Target, a bacterial 2,3-diphosphoglycerate-dependent phosphoglycerate mutase: MGKKLSLYFVRHGQTYLNKNLRMQGWADTPLTPEGIEIVKESGRGLAETEFVAAYSSDLHRTIATAGHLLKENKHAFGLTLEPLSEFRETFFGSYEGEKGDVAWNEIAHHMGYANQEELFQKADVRETMNGTKAADPTGDAEDFMTFWTRVEQGFLHVINRHRETGGNVLIVAHGNTIRNIVHELEPSMDEAVILDNASVTVLAYENGLFKLERLNDTSHFKKA

Starting binder, a 64-residue minibinder: MSELAREILASIRRYKGLDKELRRTLRRIRIDAMRYLNRKGEITAEELEEFIRKVEEIEEEFDR

Here is the predicted structure of the unmutated complex.
Amino acid sequence: MGKKLSLYFVRHGQTYLNKNLRMQGWADTPLTPEGIEIVKESGRGLAETEFVAAYSSDLHRTIATAGHLLKENKHAFGLTLEPLSEFRETFFGSYEGEKGDVAWNEIAHHMGYANQEELFQKADVRETMNGTKAADPTGDAEDFMTFWTRVEQGFLHVINRHRETGGNVLIVAHGNTIRNIVHELEPSMDEAVILDNASVTVLAYENGLFKLERLNDTSHFKKA
Amino acid sequence: MSELAREILASIRRYKGLDKELRRTLRRIRIDAMRYLNRKGEITAEELEEFIRKVEEIEEEFDR
Repeated sequence: MGKKLSLYFVRHGQTYLNKNLRMQGWADTPLTPEGIEIVKESGRGLAETEFVAAYSSDLHRTIATAGHLLKENKHAFGLTLEPLSEFRETFFGSYEGEKGDVAWNEIAHHMGYANQEELFQKADVRETMNGTKAADPTGDAEDFMTFWTRVEQGFLHVINRHRETGGNVLIVAHGNTIRNIVHELEPSMDEAVILDNASVTVLAYENGLFKLERLNDTSHFKKA
Repeated sequence: MSELAREILASIRRYKGLDKELRRTLRRIRIDAMRYLNRKGEITAEELEEFIRKVEEIEEEFDR
């Protein structure tokens, strides 16, 4: 039997763009004070989990979140965080920083939907990314194939390093990135789920097969 | 073959050495994404068929 590799995906803490309901892909703002506290609660709940490696995207909100998580962890001495640009959130192009309601309704109309609610009900993630790129006046937004190509490279970097030795691996990343990785690899996952800030999603890998063990889990959060 | 398709095939060549079930899953993700482009008229049926054939050729090389 191969060794079990458990991928602990953690969505970054709340940022000011989150708080203000604005589009946040590659645009990056600091964690809010409330966001930092919730991340610490998540970290205290993970304090006894031994990680053999720690990864994040290269965006500050994930690096800062990983720093807080590792500070709370009793087994993190000697771990070095490895930021990977491959784990960035999708790039929204000219929509970066725009009010979410305005941007998503414009994208929905461009795709032939009545509004953002219909878009989110009827389109899957692939259609939504491709539609965002098509709607973007500059064409700079990522479509699904561009997004997945880089995310896959990051994912395979982690798998190739750890699949033979196993253990727990921390990956601090973003809502769409985590949701897409997990749903594409474990299609039984409800892709409609919206991941909470600092939540934990655990995808186990063993002998070429994935098992979703925790999804959007906040039950471990622990107050000081 | 388009530049996009060549870049994707290069990525698929990196699947060498992965578990067979993982390679199957990753291939499916790529092929389904190319099928979407065909449905939208961004690639032709001939381009899609050639891409799928190349993916299968690469996978056969892995099983040698």

The site is largely helical, with nonpolar side chains such as Phe144, Met145, Trp148 and Leu156 among charged ones such as Arg126, Glu152 and Arg163. Residues numbered above 100 are the target's, and all others are the binder's. Each trial makes a swap in the template, the best design so far. All structures and outcomes come from computation, not experiment.

Problem: Trial 1 swaps Arg14 to Phe in the first helix, where the arginine grazes Gln153. Is this predicted to help or harm binding?

Solution: It harms, by a wide margin. Phe14 finds no steady partner. So little contact is lost here that the drop is hard to explain.

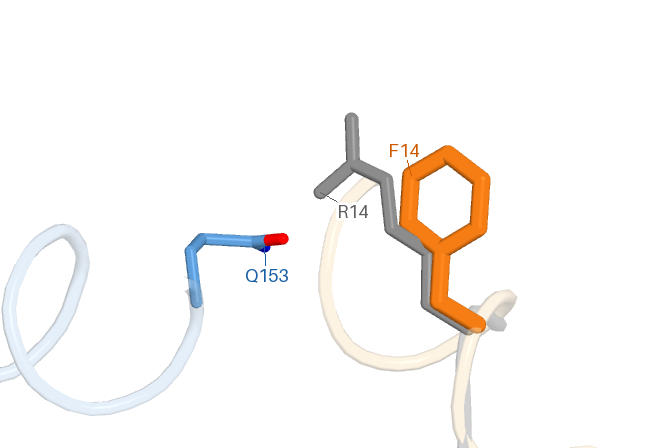
Arg14 to Phe near Gln153, with the old side chain gray, the new one orange and target residues blue. The close-ups each come from a single predicted structure, whose polar contacts are dashed; the discussion ignores those that don't recur across predictions.

Problem: Trial 2 swaps Arg30 to Tyr in the second helix. The arginine lies against Trp148, hydrogen-bonds to Thr149 and forms a salt bridge with Glu152. Is predicted binding weaker or stronger?

Solution: Roughly equal, so the template stands. Tyr30 meets Met145 and Trp148 and hydrogen-bonds to Glu152, which may offset the lost salt bridge.

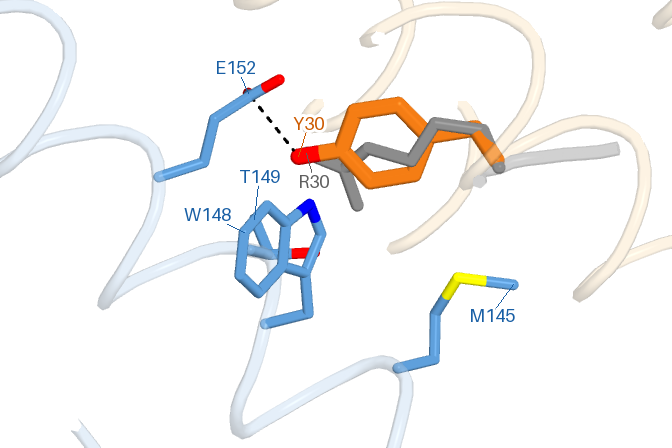
Arg30 to Tyr, with Met145, Trp148, Thr149 and Glu152.

Problem: Trial 3 swaps Tyr15 to Met. This first-helix tyrosine hydrogen-bonds to Glu152 and rests on it and Leu156. Keep or drop?

Solution: Drop it; predicted binding suffers badly. The variant cannot be placed reliably. Methionine lacks both ring and hydroxyl, and either could matter.

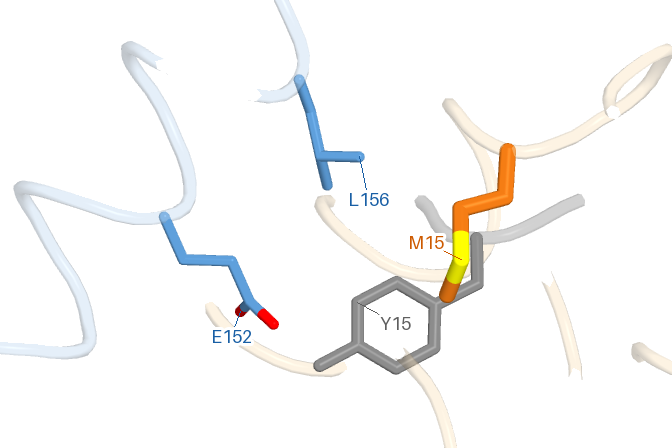
Tyr15 to Met, with Glu152 and Leu156.

Problem: Trial 4 swaps Tyr36 to Leu, late in the second helix, where the ring lies against Glu127 and Asn130. Does this help or harm?

Solution: It greatly harms predicted binding, and the binder's position becomes uncertain. A shorter, purely nonpolar side chain may suit this polar patch poorly.

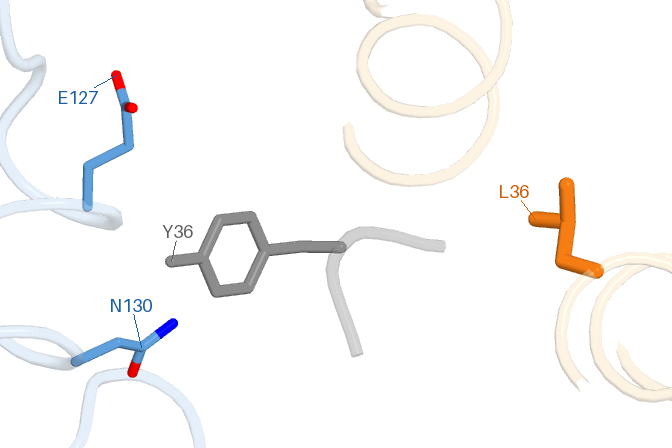
Tyr36 to Leu, laid onto the template's pose, with Glu127 and Asn130.

Problem: Trial 5 swaps Tyr15 to Phe, removing the hydroxyl from the ring that touches Glu152 and Leu156. Weaker or stronger?

Solution: Much weaker, the prediction says. Phe15 touches both residues but cannot hydrogen-bond to Glu152, and Arg30 loses Trp148 and Thr149. The hydroxyl appears important.

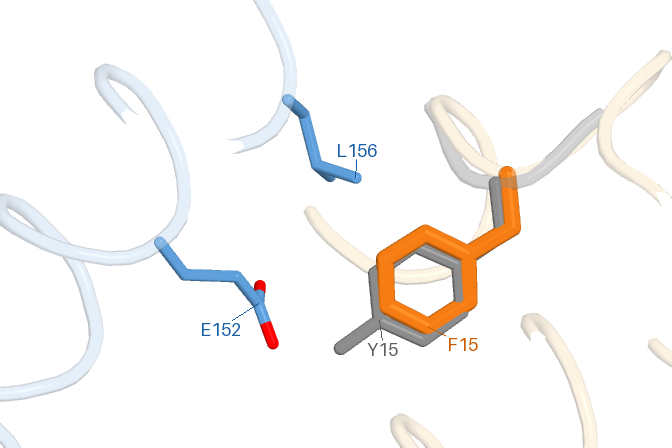
Tyr15 to Phe, with Glu152 and Leu156.

Problem: Trial 6 swaps Leu26 to Met in the second helix, where the leucine contacts Leu156. Would you keep it?

Solution: Either way; predicted binding hardly shifts, and the template keeps leucine. Met26 reaches Glu152 as well as Leu156, while Thr25 loses Leu185. A flexible nonpolar chain seems to serve equally well.

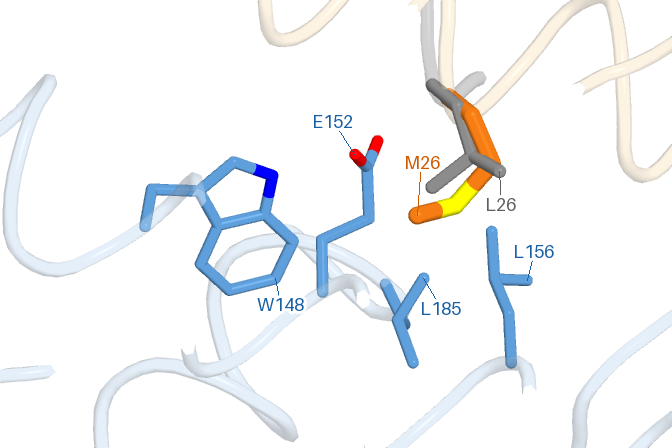
Leu26 to Met, with Trp148, Glu152, Leu156 and Leu185.

Problem: Trial 7 swaps Ile29 to Tyr. The isoleucine sits mid-helix against Phe144, Trp148 and Glu184. Help or harm?

Solution: Severe harm is predicted, with no dependable placement for the binder. Tyrosine is probably too large for the space beside these aromatic rings.

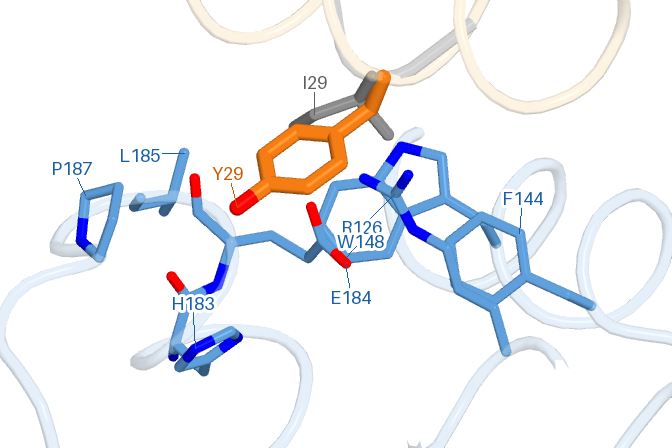
Ile29 to Tyr, laid onto the template's pose, with neighbours including Phe144, Trp148 and Glu184.

Problem: Trial 8 swaps Leu22 to Met, early in the second helix, where the leucine nestles against Tyr205 and Phe210. Would it bind more weakly or more strongly?

Solution: Far more weakly, as computed. Met22 keeps both partners and adds Ile159, so the contacts do not explain the loss. Leucine's compact, branched shape may simply fit better.

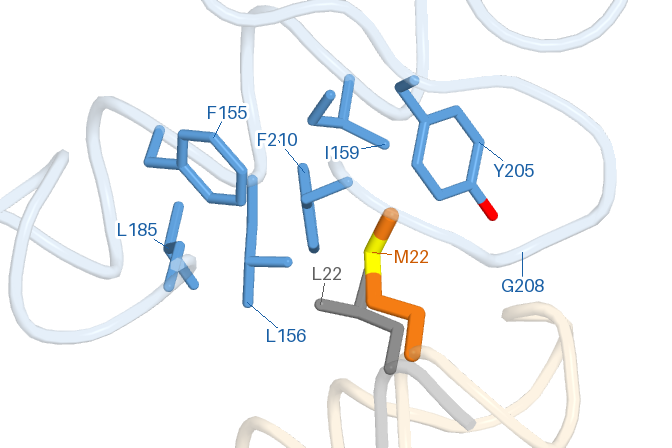
Leu22 to Met, with neighbours including Ile159, Tyr205 and Phe210.

Problem: Trial 9 swaps Tyr15 to Leu, replacing the side chain that bonds to Glu152 and covers Leu156. Keep or drop?

Solution: Drop it; predicted binding falls steeply. Leu15 only brushes Leu156, and Thr25 and Arg28 also lose contacts. Met, Phe and Leu all lack a donor for Glu152, the likely common cause.

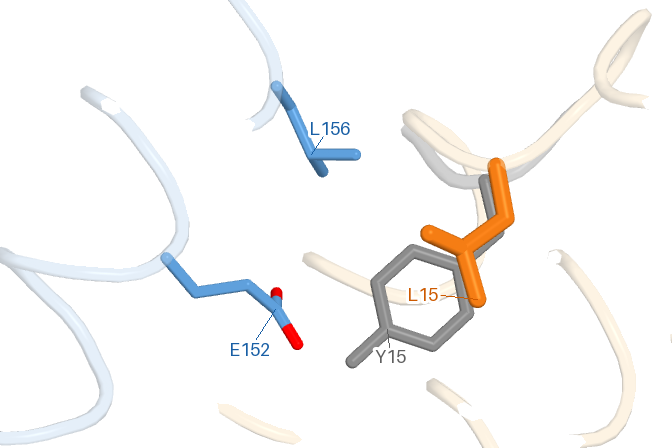
Tyr15 to Leu, with Glu152 and Leu156.

Problem: Trial 10 swaps Arg28 to Tyr in the second helix. The arginine hydrogen-bonds to the backbone of Glu184 but lies near the like-charged Arg126. Does this help or harm?

Solution: Neither, really, in the prediction, so Arg28 stays. Tyr28 makes no lasting contact. Losing a hydrogen bond and relieving a repulsion may cancel out.

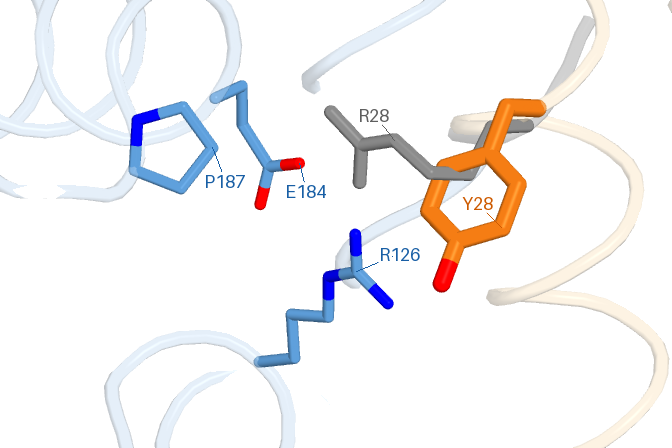
Arg28 to Tyr, with Arg126, Glu184 and Pro187.

Problem: Trial 11 swaps Leu22 to Tyr, at the contact with Tyr205 and Phe210. Weaker or stronger?

Solution: Predicted binding is far weaker, and no trustworthy arrangement emerges. Tyrosine, like methionine, is longer than leucine, which suggests a pocket that is particular about shape.

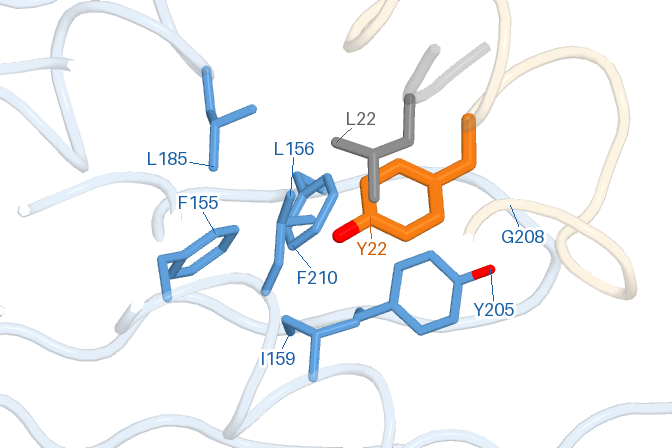
Leu22 to Tyr, with neighbours including Ile159, Tyr205 and Phe210.

Problem: Trial 12 swaps Asp32 to Glu in the second helix, where the aspartate scarcely reaches Arg126. Would you keep it or drop it?

Solution: Keep it; predicted binding improves, and this becomes the template. Glu32 lies against Arg126 and forms a salt bridge with it. The extra methylene probably brings the charge within range.

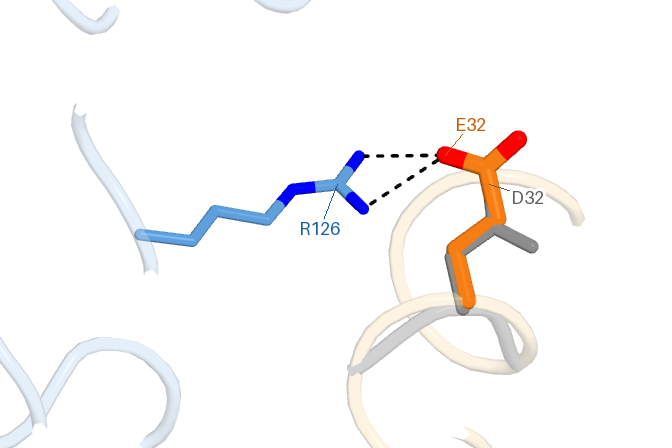
Asp32 to Glu, with Arg126.

Problem: Trial 13 swaps Thr25 to Gln in the second helix, where the threonine touches Leu185. Help or harm?

Solution: It harms predicted binding heavily. Gln25 adds a hydrogen bond to the backbone of Leu185, but Leu18 and Leu26 lose Leu156, and Glu21 loses Gly208. The longer chain may push its neighbours off the target.

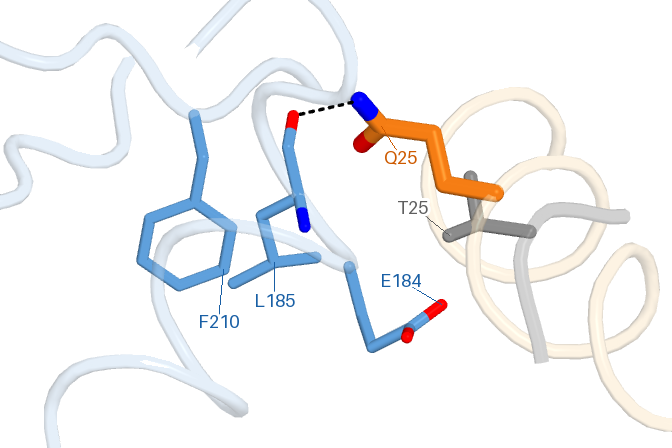
Thr25 to Gln, with Glu184, Leu185 and Phe210.

Problem: Trial 14 swaps Ala33 to Tyr in the second helix, where the methyl group meets Phe144 and Met145. Is binding expected to be weaker or stronger?

Solution: Stronger, most likely, and the template now carries Glu32 and Tyr33. The tyrosine keeps both partners, reaches Arg126 and hydrogen-bonds to Asn130. Leu26 gains Phe155 and Tyr36 gains Arg126, though Ile29 leaves Phe144 and Glu32 leaves Arg126. The ring seems to fill spare room while its hydroxyl finds a polar partner.

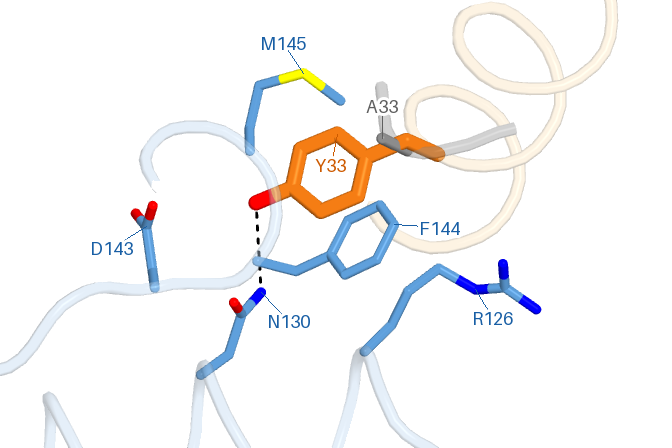
Ala33 to Tyr, with Arg126, Asn130, Phe144 and Met145.

Problem: Trial 15 swaps Asp19 to Ser in the loop between the helices. The aspartate pairs with Arg163, touches Asn207, and hydrogen-bonds to Tyr205 and the backbone of Gly208. Keep or drop?

Solution: Drop it; predicted binding suffers. Ser19 only skims Arg163, Tyr205 and Gly208, probably because it is too short and lacks the charge to hold this network.

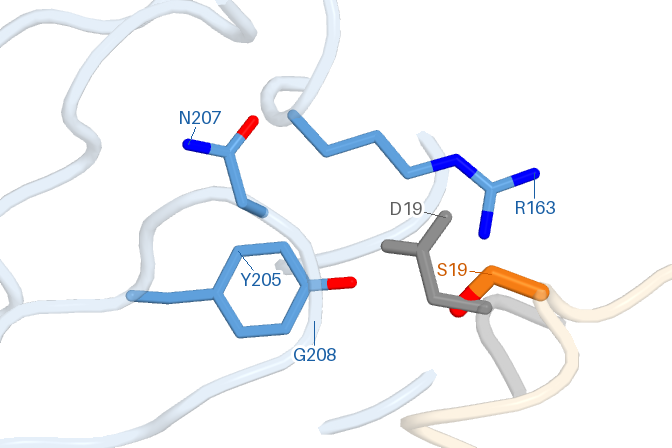
Asp19 to Ser, with Arg163, Tyr205, Asn207 and Gly208.

Problem: Trial 16 swaps Glu32 to Asp. In the current template, the glutamate lies near the like-charged Glu184. Does this help or harm?

Solution: Neither, by prediction, so Glu32 stays. Asp32 has no stable contact. With Tyr33 now against Arg126, the longer acid's earlier advantage seems to have faded.

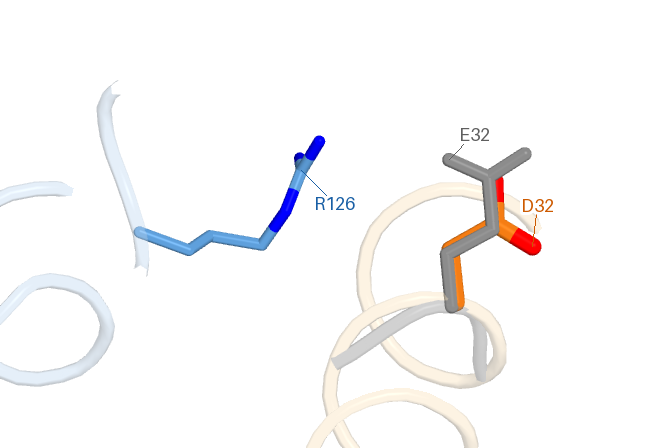
Glu32 to Asp, with Arg126.

Problem: Trial 17 swaps Leu26 to Phe, where the leucine now contacts Glu152, Phe155 and Leu156. Weaker or stronger?

Solution: Weaker, according to the prediction, so leucine stays. Phe26 adds Trp148 and Leu185, but Asp19 loosens from Asn207 and Gly208, and Glu21 from Leu209. A rigid ring may displace the loop end of the binder where flexible methionine could adapt.

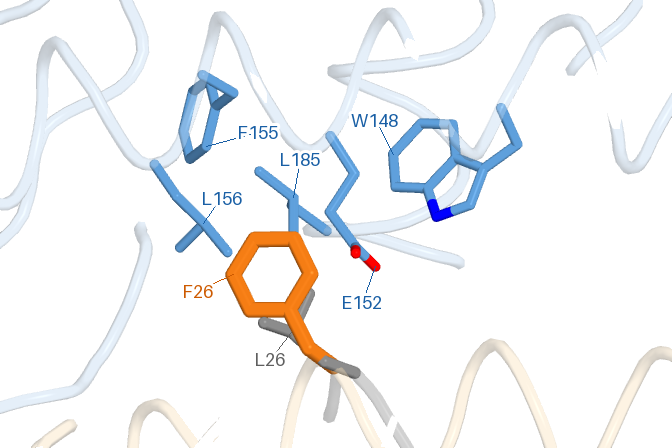
Leu26 to Phe, with Trp148, Glu152, Phe155, Leu156 and Leu185.

The best design carries Asp32 to Glu and Ala33 to Tyr, and is predicted to bind far better than the start, with a confidently modelled interface: MSELAREILASIRRYKGLDKELRRTLRRIRIEYMRYLNRKGEITAEELEEFIRKVEEIEEEFDR

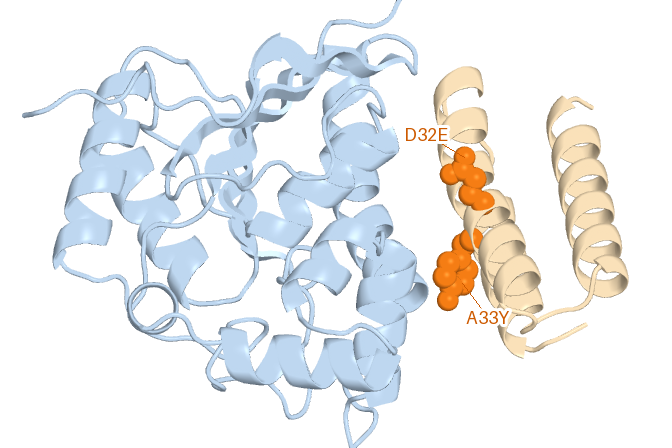
The final complex, with the target pale blue, the binder pale orange and the changed side chains as orange spheres.

For this target, the predictions favor a snug nonpolar core: leucine at binder position 22 against Tyr205 and Phe210, leucine or methionine at 26 against Leu156, and isoleucine at 29 beside Trp148. Around it they favor side chains matched to polar partners: Tyr15 bonding to Glu152, Asp19 joining Arg163, Tyr205 and Gly208, and Tyr36 beside Glu127. Position 33 rewards a tyrosine that spans Phe144 and Met145 and reaches Asn130. Positions 28 and 30 accept arginine or tyrosine, and either acid serves at 32 once Tyr33 is present.

The predictions argue against aromatic rings at 14, 22, 26 and 29, methionine at 22, glutamine at 25, and giving up Tyr15, Asp19 or Tyr36. They favor added bulk only where there is room, since a new contact can cost others nearby.